# Editing an antibody against the MTHFSD RRM domain

The target was the RNA recognition motif (RRM) of human methenyltetrahydrofolate synthase domain-containing protein: ADVYVGNLPGDARVSDLKRALRELGSVPLRLTWQGPRRRAFLHYPDSAAAQQAVSCLQGLRLGTDTLRVALARQ

The starting binder was an antibody Fv: VH: QVQLVQSGAEVKKPGSSVKVSCKASGYTFTSYLMNWVRQAPGQGLEYLGIILPKYDLTNYNEKFKGRVTITADKSTSTAYMELSSLRSEDTAVYYCARFPLPRGPNPGEEVVWGQGTMVTVSS VL: DVVMTQSPLSLPVTLGQPASISCRSSQSLLDTNGNTFLYWFQQRPGQSPRRLIYQVSNRDSGVPDRFSGSGSGTDFTLKISRVEAEDVGVYYCMQVFTLRYTFGQGTKLEIK

Backbone model:
Amino acid sequence: ADVYVGNLPGDARVSDLKRALRELGSVPLRLTWQGPRRRAFLHYPDSAAAQQAVSCLQGLRLGTDTLRVALARQ
Amino acid sequence: QVQLVQSGAEVKKPGSSVKVSCKASGYTFTSYLMNWVRQAPGQGLEYLGIILPKYDLTNYNEKFKGRVTITADKSTSTAYMELSSLRSEDTAVYYCARFPLPRGPNPGEEVVWGQGTMVTVSS
Amino acid sequence: DVVMTQSPLSLPVTLGQPASISCRSSQSLLDTNGNTFLYWFQQRPGQSPRRLIYQVSNRDSGVPDRFSGSGSGTDFTLKISRVEAEDVGVYYCMQVFTLRYTFGQGTKLEIK
Repeated sequence: ADVYVGNLPGDARVSDLKRALRELGSVPLRLTWQGPRRRAFLHYPDSAAAQQAVSCLQGLRLGTDTLRVALARQ
Repeated sequence: QVQLVQSGAEVKKPGSSVKVSCKASGYTFTSYLMNWVRQAPGQGLEYLGIILPKYDLTNYNEKFKGRVTITADKSTSTAYMELSSLRSEDTAVYYCARFPLPRGPNPGEEVVWGQGTMVTVSS
Repeated sequence: DVVMTQSPLSLPVTLGQPASISCRSSQSLLDTNGNTFLYWFQQRPGQSPRRLIYQVSNRDSGVPDRFSGSGSGTDFTLKISRVEAEDVGVYYCMQVFTLRYTFGQGTKLEIK
């Protein structure tokens, strides 16, 4: 199950997001980074883990931008 | 020994801004959440927001969105909370607090509070 | 936002008697790993808050064993088996399930 993370800052680094996720306890199985489109996809084992990640990341800001976090379409 | 030392009391006029500092020592500043909490006289605790300094990663209480800015200076191990467009209702003691990461390896690690900074907003 | 509701808001207690404080969350605080993200804080008069309990029932270092926490999901209880004079203060539950942490309103414990 996938989580969408949008509105990433233009200067965001994938390494910073990965480390933040590890420290927040929301480590995905895989992370698909689409920096030019200012977004990433987090791949979790099941929908329960994905929903927990959305809940934990809701309203999160990286710099001045509030990230858009939601369950991704299948 | 972990310490959080906050800047001194401030008296402010309505419409102005205040910036409270919180200098951390005795731990790896960038590895812990720094929380800001306030308490109006005779009232309960109210969460303002949080920063994880390593990533400049913040989250704010929706009530204060647009008025609160939380930042950190990693080179001086100092966190800041700035509240703008002050009103008399913003009169409170403002605390910084170092929390362990709730989902981290040591969730029982000590929560450390600063001494508090009284901010009085009056005309 | 997760709303935390405490009862009672005022709790007069006779020295040596038990005290019980209730806290209810507007959503479950249980995560997929089986941990529940509920803290209890004590604030003595004139002092900064102090965490007593993390993850529902675990006492912080130095917290007397007369303090215990219990509950699950959305309903939580802090108990003091025998209230002592030093227990006077305000007690808060706090959820740390989301990054937008929230406190209960507080329960003022007084010796009558």

The site lay on the target's helical stretches D16 to L24 and A48 to C56, plus loop residues G25 and Q58 to G63. HC and LC mark the binder's heavy and light chains, each numbered sequentially. All structures and binding effects here, however plausible, were computed rather than measured.

## HC K to P at position 54

Checked in silico, the proline candidate looked like a downgrade. In CDR-H2, HC K54 had lain against target E23 and formed a salt bridge with it. Proline removed the charge and may have distorted the loop, but no reliable pose emerged. The starting sequence remained the working design.

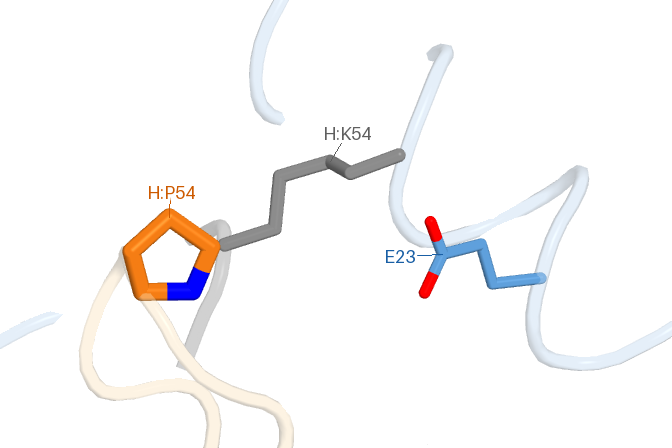
HC K to P at position 54 beside target E23, with the old side chain gray, the new one orange and the target blue. These views use one predicted model apiece and draw its polar contacts as dashes; the description keeps to bonds found in a majority of the models.

## HC G to L at position 104, LC F to L at position 37

The two leucines left predicted affinity about the same and were not kept. In CDR-H3, HC L104 reached target E23, where glycine had made no steady contact. LC position 37, in CDR-L1, had no steady target contact either way. Lost packing between HC K54 and target E23, and between LC D31 and target Q52, may have offset the gain.

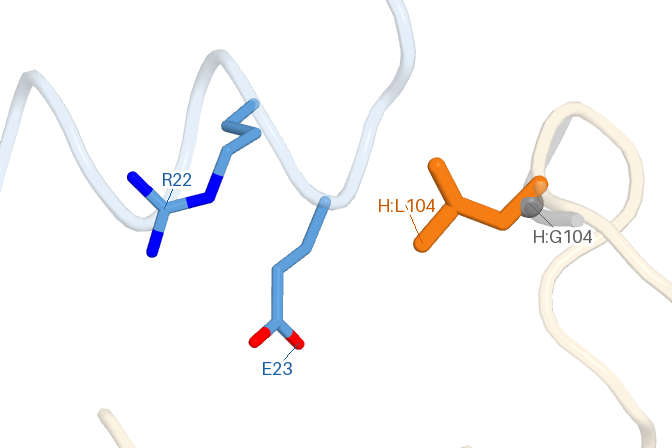
HC G to L at position 104, with target R22 and E23.

## HC R to T at position 103

The threonine candidate's modelled binding was far weaker than the working design's. HC R103 in CDR-H3 had rested against target C56. Threonine, short and uncharged, may have lacked the reach, though there was no dependable pose to inspect.

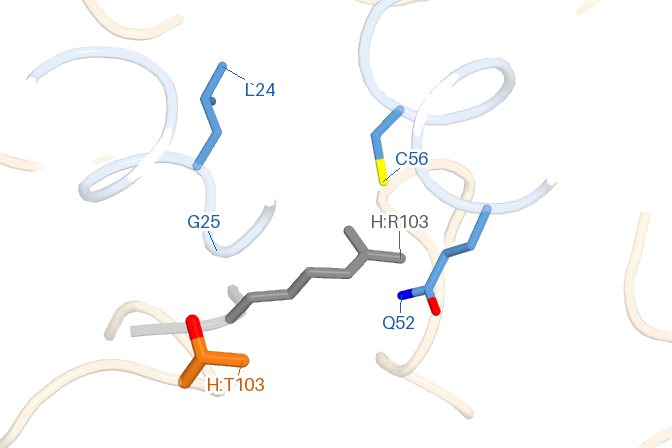
HC R to T at position 103, with target L24, G25, Q52 and C56.

## HC P to K at position 105, LC F to Y at position 97

This pair was predicted to benefit binding and was carried forward. HC position 105 made no steady contact before or after. In CDR-L3, LC F97 had grazed target S55 and C56, and tyrosine, with its added hydroxyl, also brushed Q52. HC K54 stopped packing against target E23 but kept its salt bridge. These small changes did not explain the gain, and neither edit could be credited alone.

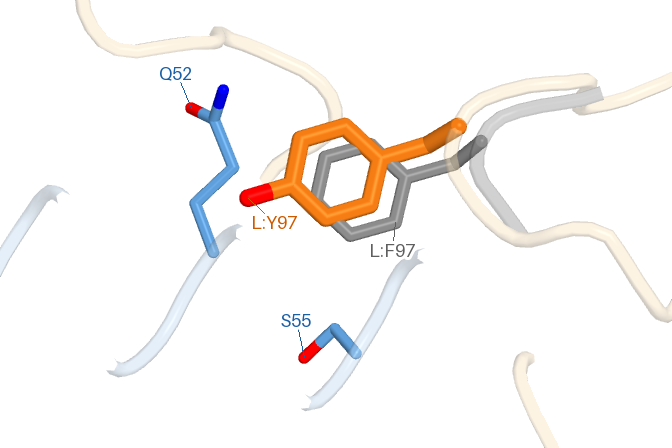
LC F to Y at position 97, with target Q52 and S55.

## HC K to N at position 54, LC D to T at position 31

This candidate's computed affinity appeared lower than that of the new working design. LC T31 settled against target Q52, which aspartate had only skimmed, but neutral HC N54 lost the salt bridge to target E23. Losing that charge pair was a plausible cost, though the LC edit may have contributed.

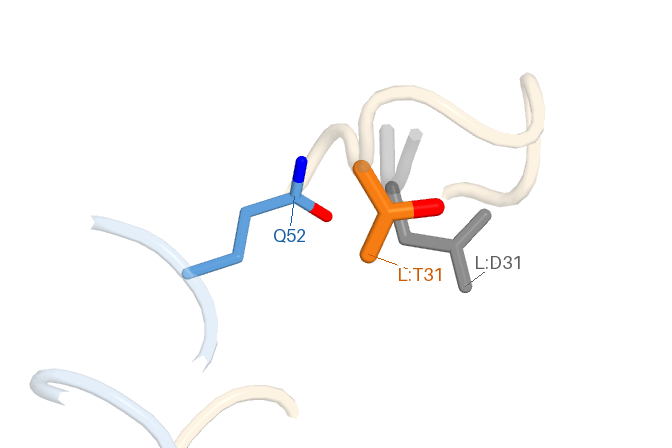
LC D to T at position 31, with target Q52.

## LC D to S at position 31

Judged against the working design, serine alone diminished predicted binding. Both side chains made only glancing contact with target Q52, so the contacts offered no explanation. Aspartate may have helped through its charge or by shaping CDR-L1.

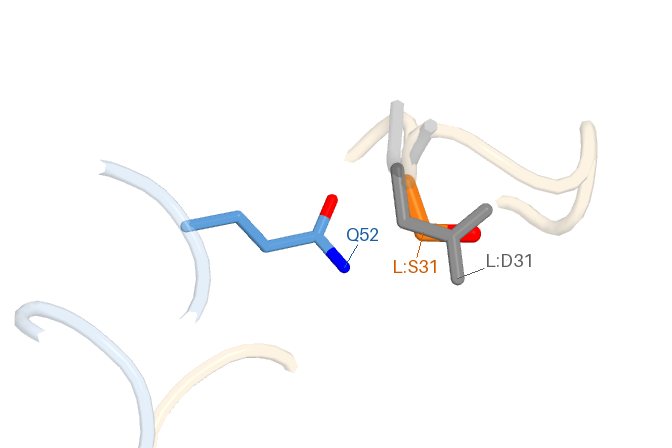
LC D to S at position 31, with target Q52.

## HC D to Q at position 56, LC D to S at position 31

In silico, this pair looked like a step backward. HC Q56 preserved the backbone hydrogen bond to target G63, and LC S31 still grazed target Q52. The serine had already been unfavorable alone, so glutamine's own effect remained unclear.

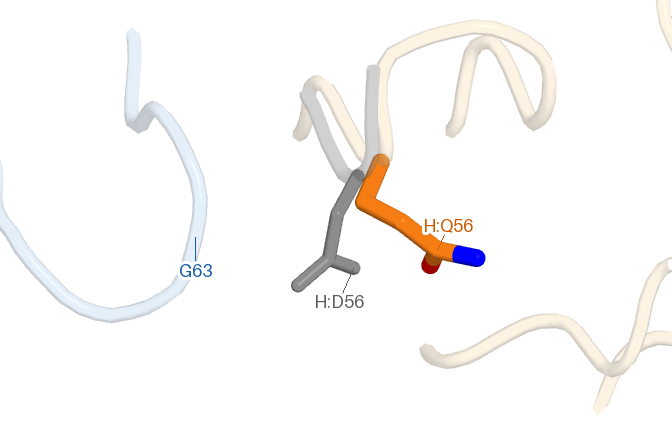
HC D to Q at position 56, with target G63.

## HC R to T at position 103, LC T to S at position 98

These edits sharply decreased predicted affinity. In the working design, HC R103 lay across target L24 and G25, while LC T98 in CDR-L3 met target S55. Both replacements were shorter, and the candidate could not be placed with confidence. The earlier result with HC T103 suggested that losing arginine was enough to account for the drop.

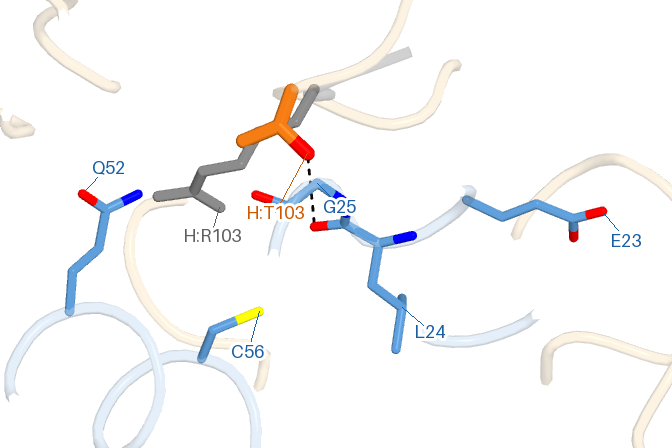
HC R to T at position 103, with target E23, L24, G25, Q52 and C56.

## HC D to I at position 56, HC L to Y at position 57

Modelled binding for this CDR-H2 pair was weaker than the working design's. HC I56 traded the backbone hydrogen bond to target G63 for packing against R61. HC L57 had nestled against target L60 and L62; the larger tyrosine met L24 and L60 and hydrogen-bonded to the C56 backbone.

The pose shifted. HC Y55 lost target R19, while target R61 lost its backbone bond with HC T58 and its packing with HC Y60. The new contacts apparently could not repay the disrupted backbone pairing.

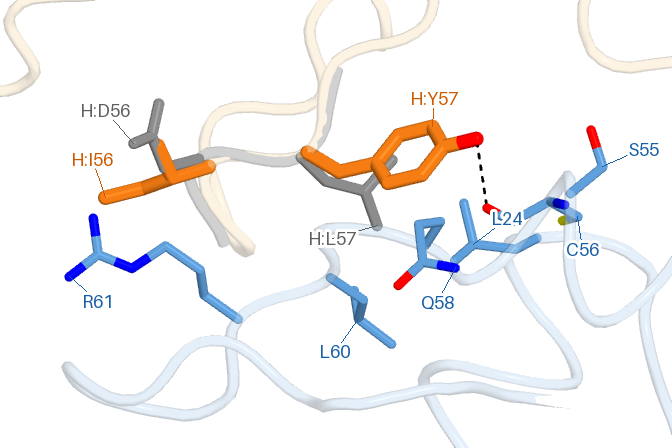
HC D to I at position 56 and L to Y at position 57, with the old binder laid onto the new pose near target L24, C56, L60 and R61.

## HC P to F at position 107

Phenylalanine was predicted to be beneficial for binding and joined the working design. Neither residue at this CDR-H3 position steadily touched the target, but HC N59 gained a hydrogen bond to the backbone of target G59. The benefit was probably indirect, perhaps from releasing proline's constraint on the loop.

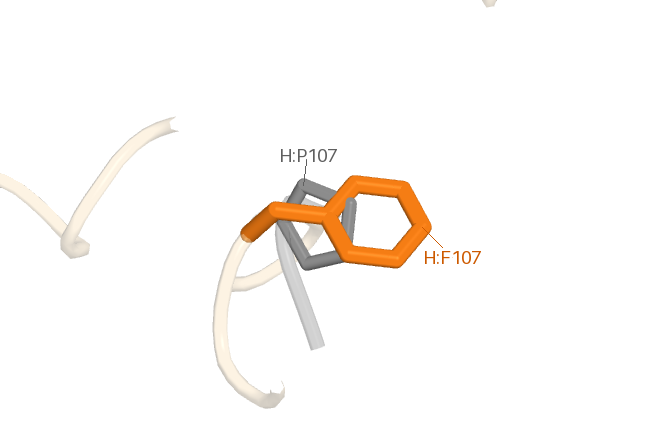
HC P to F at position 107, with no target residue close enough to draw.

## HC Y to G at position 55, HC R to H at position 103

This candidate's computed affinity appeared far lower. HC Y55 had covered target R19, A20 and E23 and hydrogen-bonded to E23; glycine kept none of that. HC H103 met target C56 instead of L24 and G25.

HC D56 also lost its bond to target G63, and HC L57 exchanged target L60 for A20. New packing between HC L52 and target E23 evidently did not compensate. Removing the tyrosine ring was probably costly, though its share could not be separated from the arginine's.

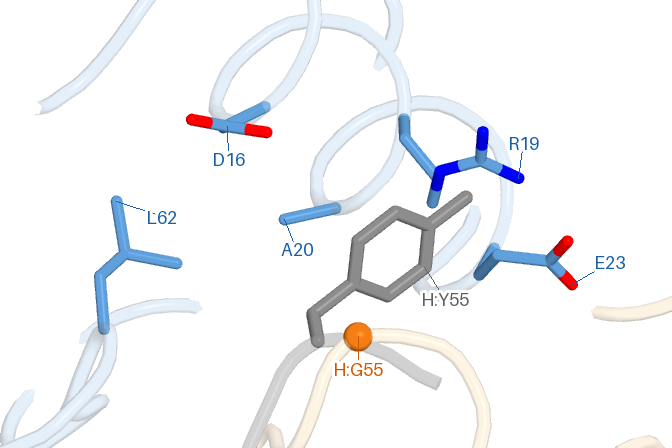
HC Y to G at position 55, with target D16, R19, A20, E23 and L62.

## HC L to S at position 101, LC D to N at position 31

Against the working design, these edits greatly diminished predicted binding. HC L101 had lightly touched target E23 and L24, whereas serine hydrogen-bonded to the E23 backbone. Meanwhile, HC Y55 lost both its packing and its hydrogen bond with target E23, and LC N31 only skimmed target Q52, where aspartate had by then sat snugly. The leucine may have supported the arrangement around E23, but it was not tested alone.

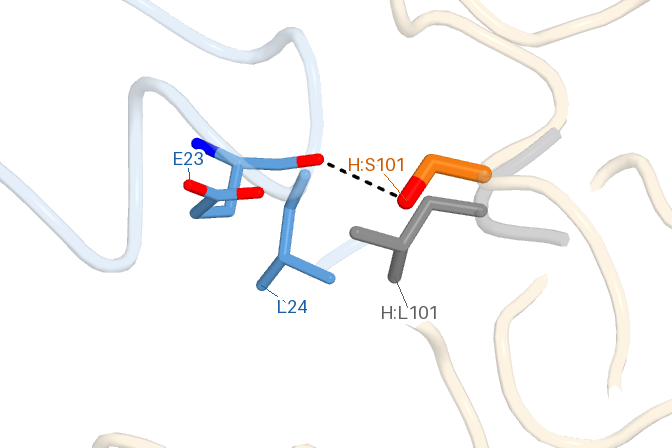
HC L to S at position 101, with target E23 and L24.

## HC G to Y at position 104, LC N to K at position 35

Checked in silico, this pair looked like a large upgrade and became the working design. HC Y104 pressed against target E23, which glycine had scarcely reached. LC position 35, in CDR-L1, made no steady contact either way. A broad ring covering the glutamate's side chain was the likelier explanation, although the lysine could have helped indirectly.

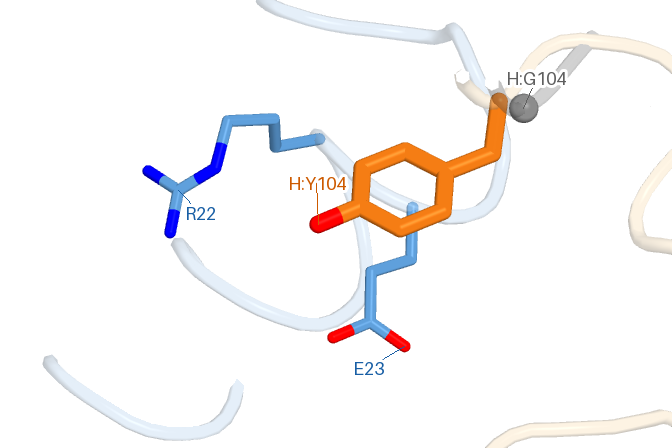
HC G to Y at position 104, with target R22 and E23.

## HC L to A at position 57, LC V to A at position 56

The two alanines decreased predicted affinity. HC L57 had fitted against target L60 and L62, while alanine merely brushed L60, R61 and L62. LC position 56, in CDR-L2, had no steady contact before or after. LC L99 gained packing with target C56 and L60, apparently too little to replace the hydrophobic contact between leucines.

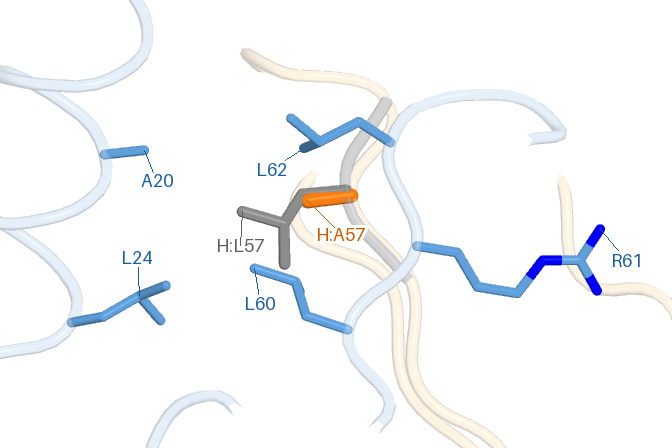
HC L to A at position 57, with target A20, L24, L60, R61 and L62.

## HC Y to D at position 104

The aspartate candidate's modelled binding was far weaker than the working design's. HC position 104 lost its contact with target E23, although HC L101 gained packing there. Besides removing the ring, aspartate put a negative charge near the glutamate, which probably repelled it.

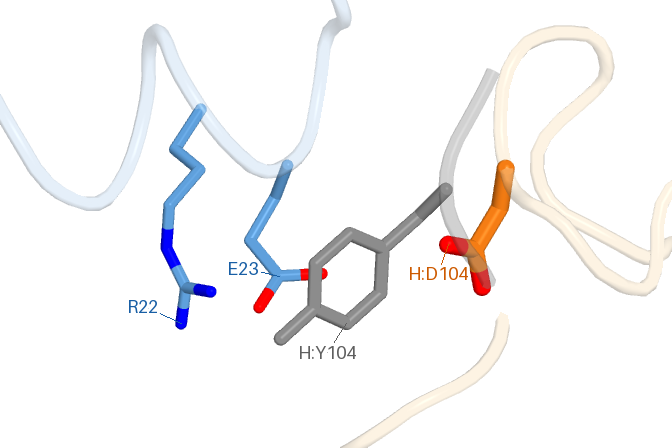
HC Y to D at position 104, with target R22 and E23.

## HC Y to N at position 104

Asparagine was predicted to be detrimental, though less so than aspartate. It only grazed target E23, where tyrosine had made full contact. Because asparagine resembles aspartate without the charge, the two results suggested one cost for losing the ring and another for adding an acid.

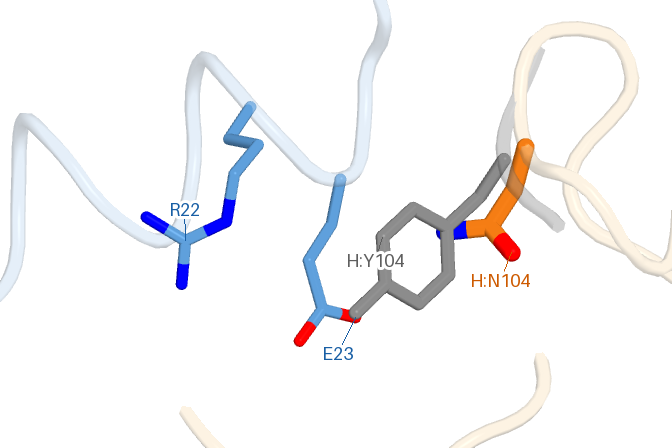
HC Y to N at position 104, with target R22 and E23.

## The final design

The best design carried HC G to Y at position 104, P to K at position 105 and P to F at position 107, with LC N to K at position 35 and F to Y at position 97. It was predicted to bind far better than the start, through a confidently modelled interface.

Its sequence was: VH: QVQLVQSGAEVKKPGSSVKVSCKASGYTFTSYLMNWVRQAPGQGLEYLGIILPKYDLTNYNEKFKGRVTITADKSTSTAYMELSSLRSEDTAVYYCARFPLPRYKNFGEEVVWGQGTMVTVSS VL: DVVMTQSPLSLPVTLGQPASISCRSSQSLLDTNGKTFLYWFQQRPGQSPRRLIYQVSNRDSGVPDRFSGSGSGTDFTLKISRVEAEDVGVYYCMQVYTLRYTFGQGTKLEIK

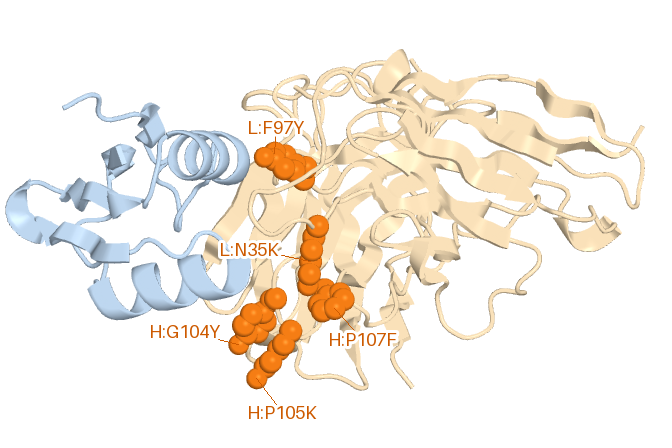
The final complex, with the target pale blue, the binder pale orange and the side chains that differ from the start as orange spheres.

## What this target wanted from a binder

The predictions favored surrounding target E23 with a positive charge at HC position 54, a hydrogen-bonding tyrosine at HC position 55 and another tyrosine at HC position 104. Leucine at 104, tried only alongside another edit, brought no gain. Nearby, they favored the long HC R103 across target L24 and G25, and probably a hydrophobic HC L101.

Along the target loop, they favored backbone bonds from HC D56, T58 and N59 to target G63, R61 and Q58, respectively, with the medium-sized, hydrophobic HC L57 against target L60 and L62. LC T32 held target A48 and Q52, and aspartate remained the preferred residue at LC position 31.

The predictions disfavored small polar residues at HC position 104, especially an acid, and replacing HC K54 or R103. Candidates that stripped HC Y55, shrank HC L57 or broke the CDR-H2 backbone pairing also fared worse, even when they gained contacts elsewhere.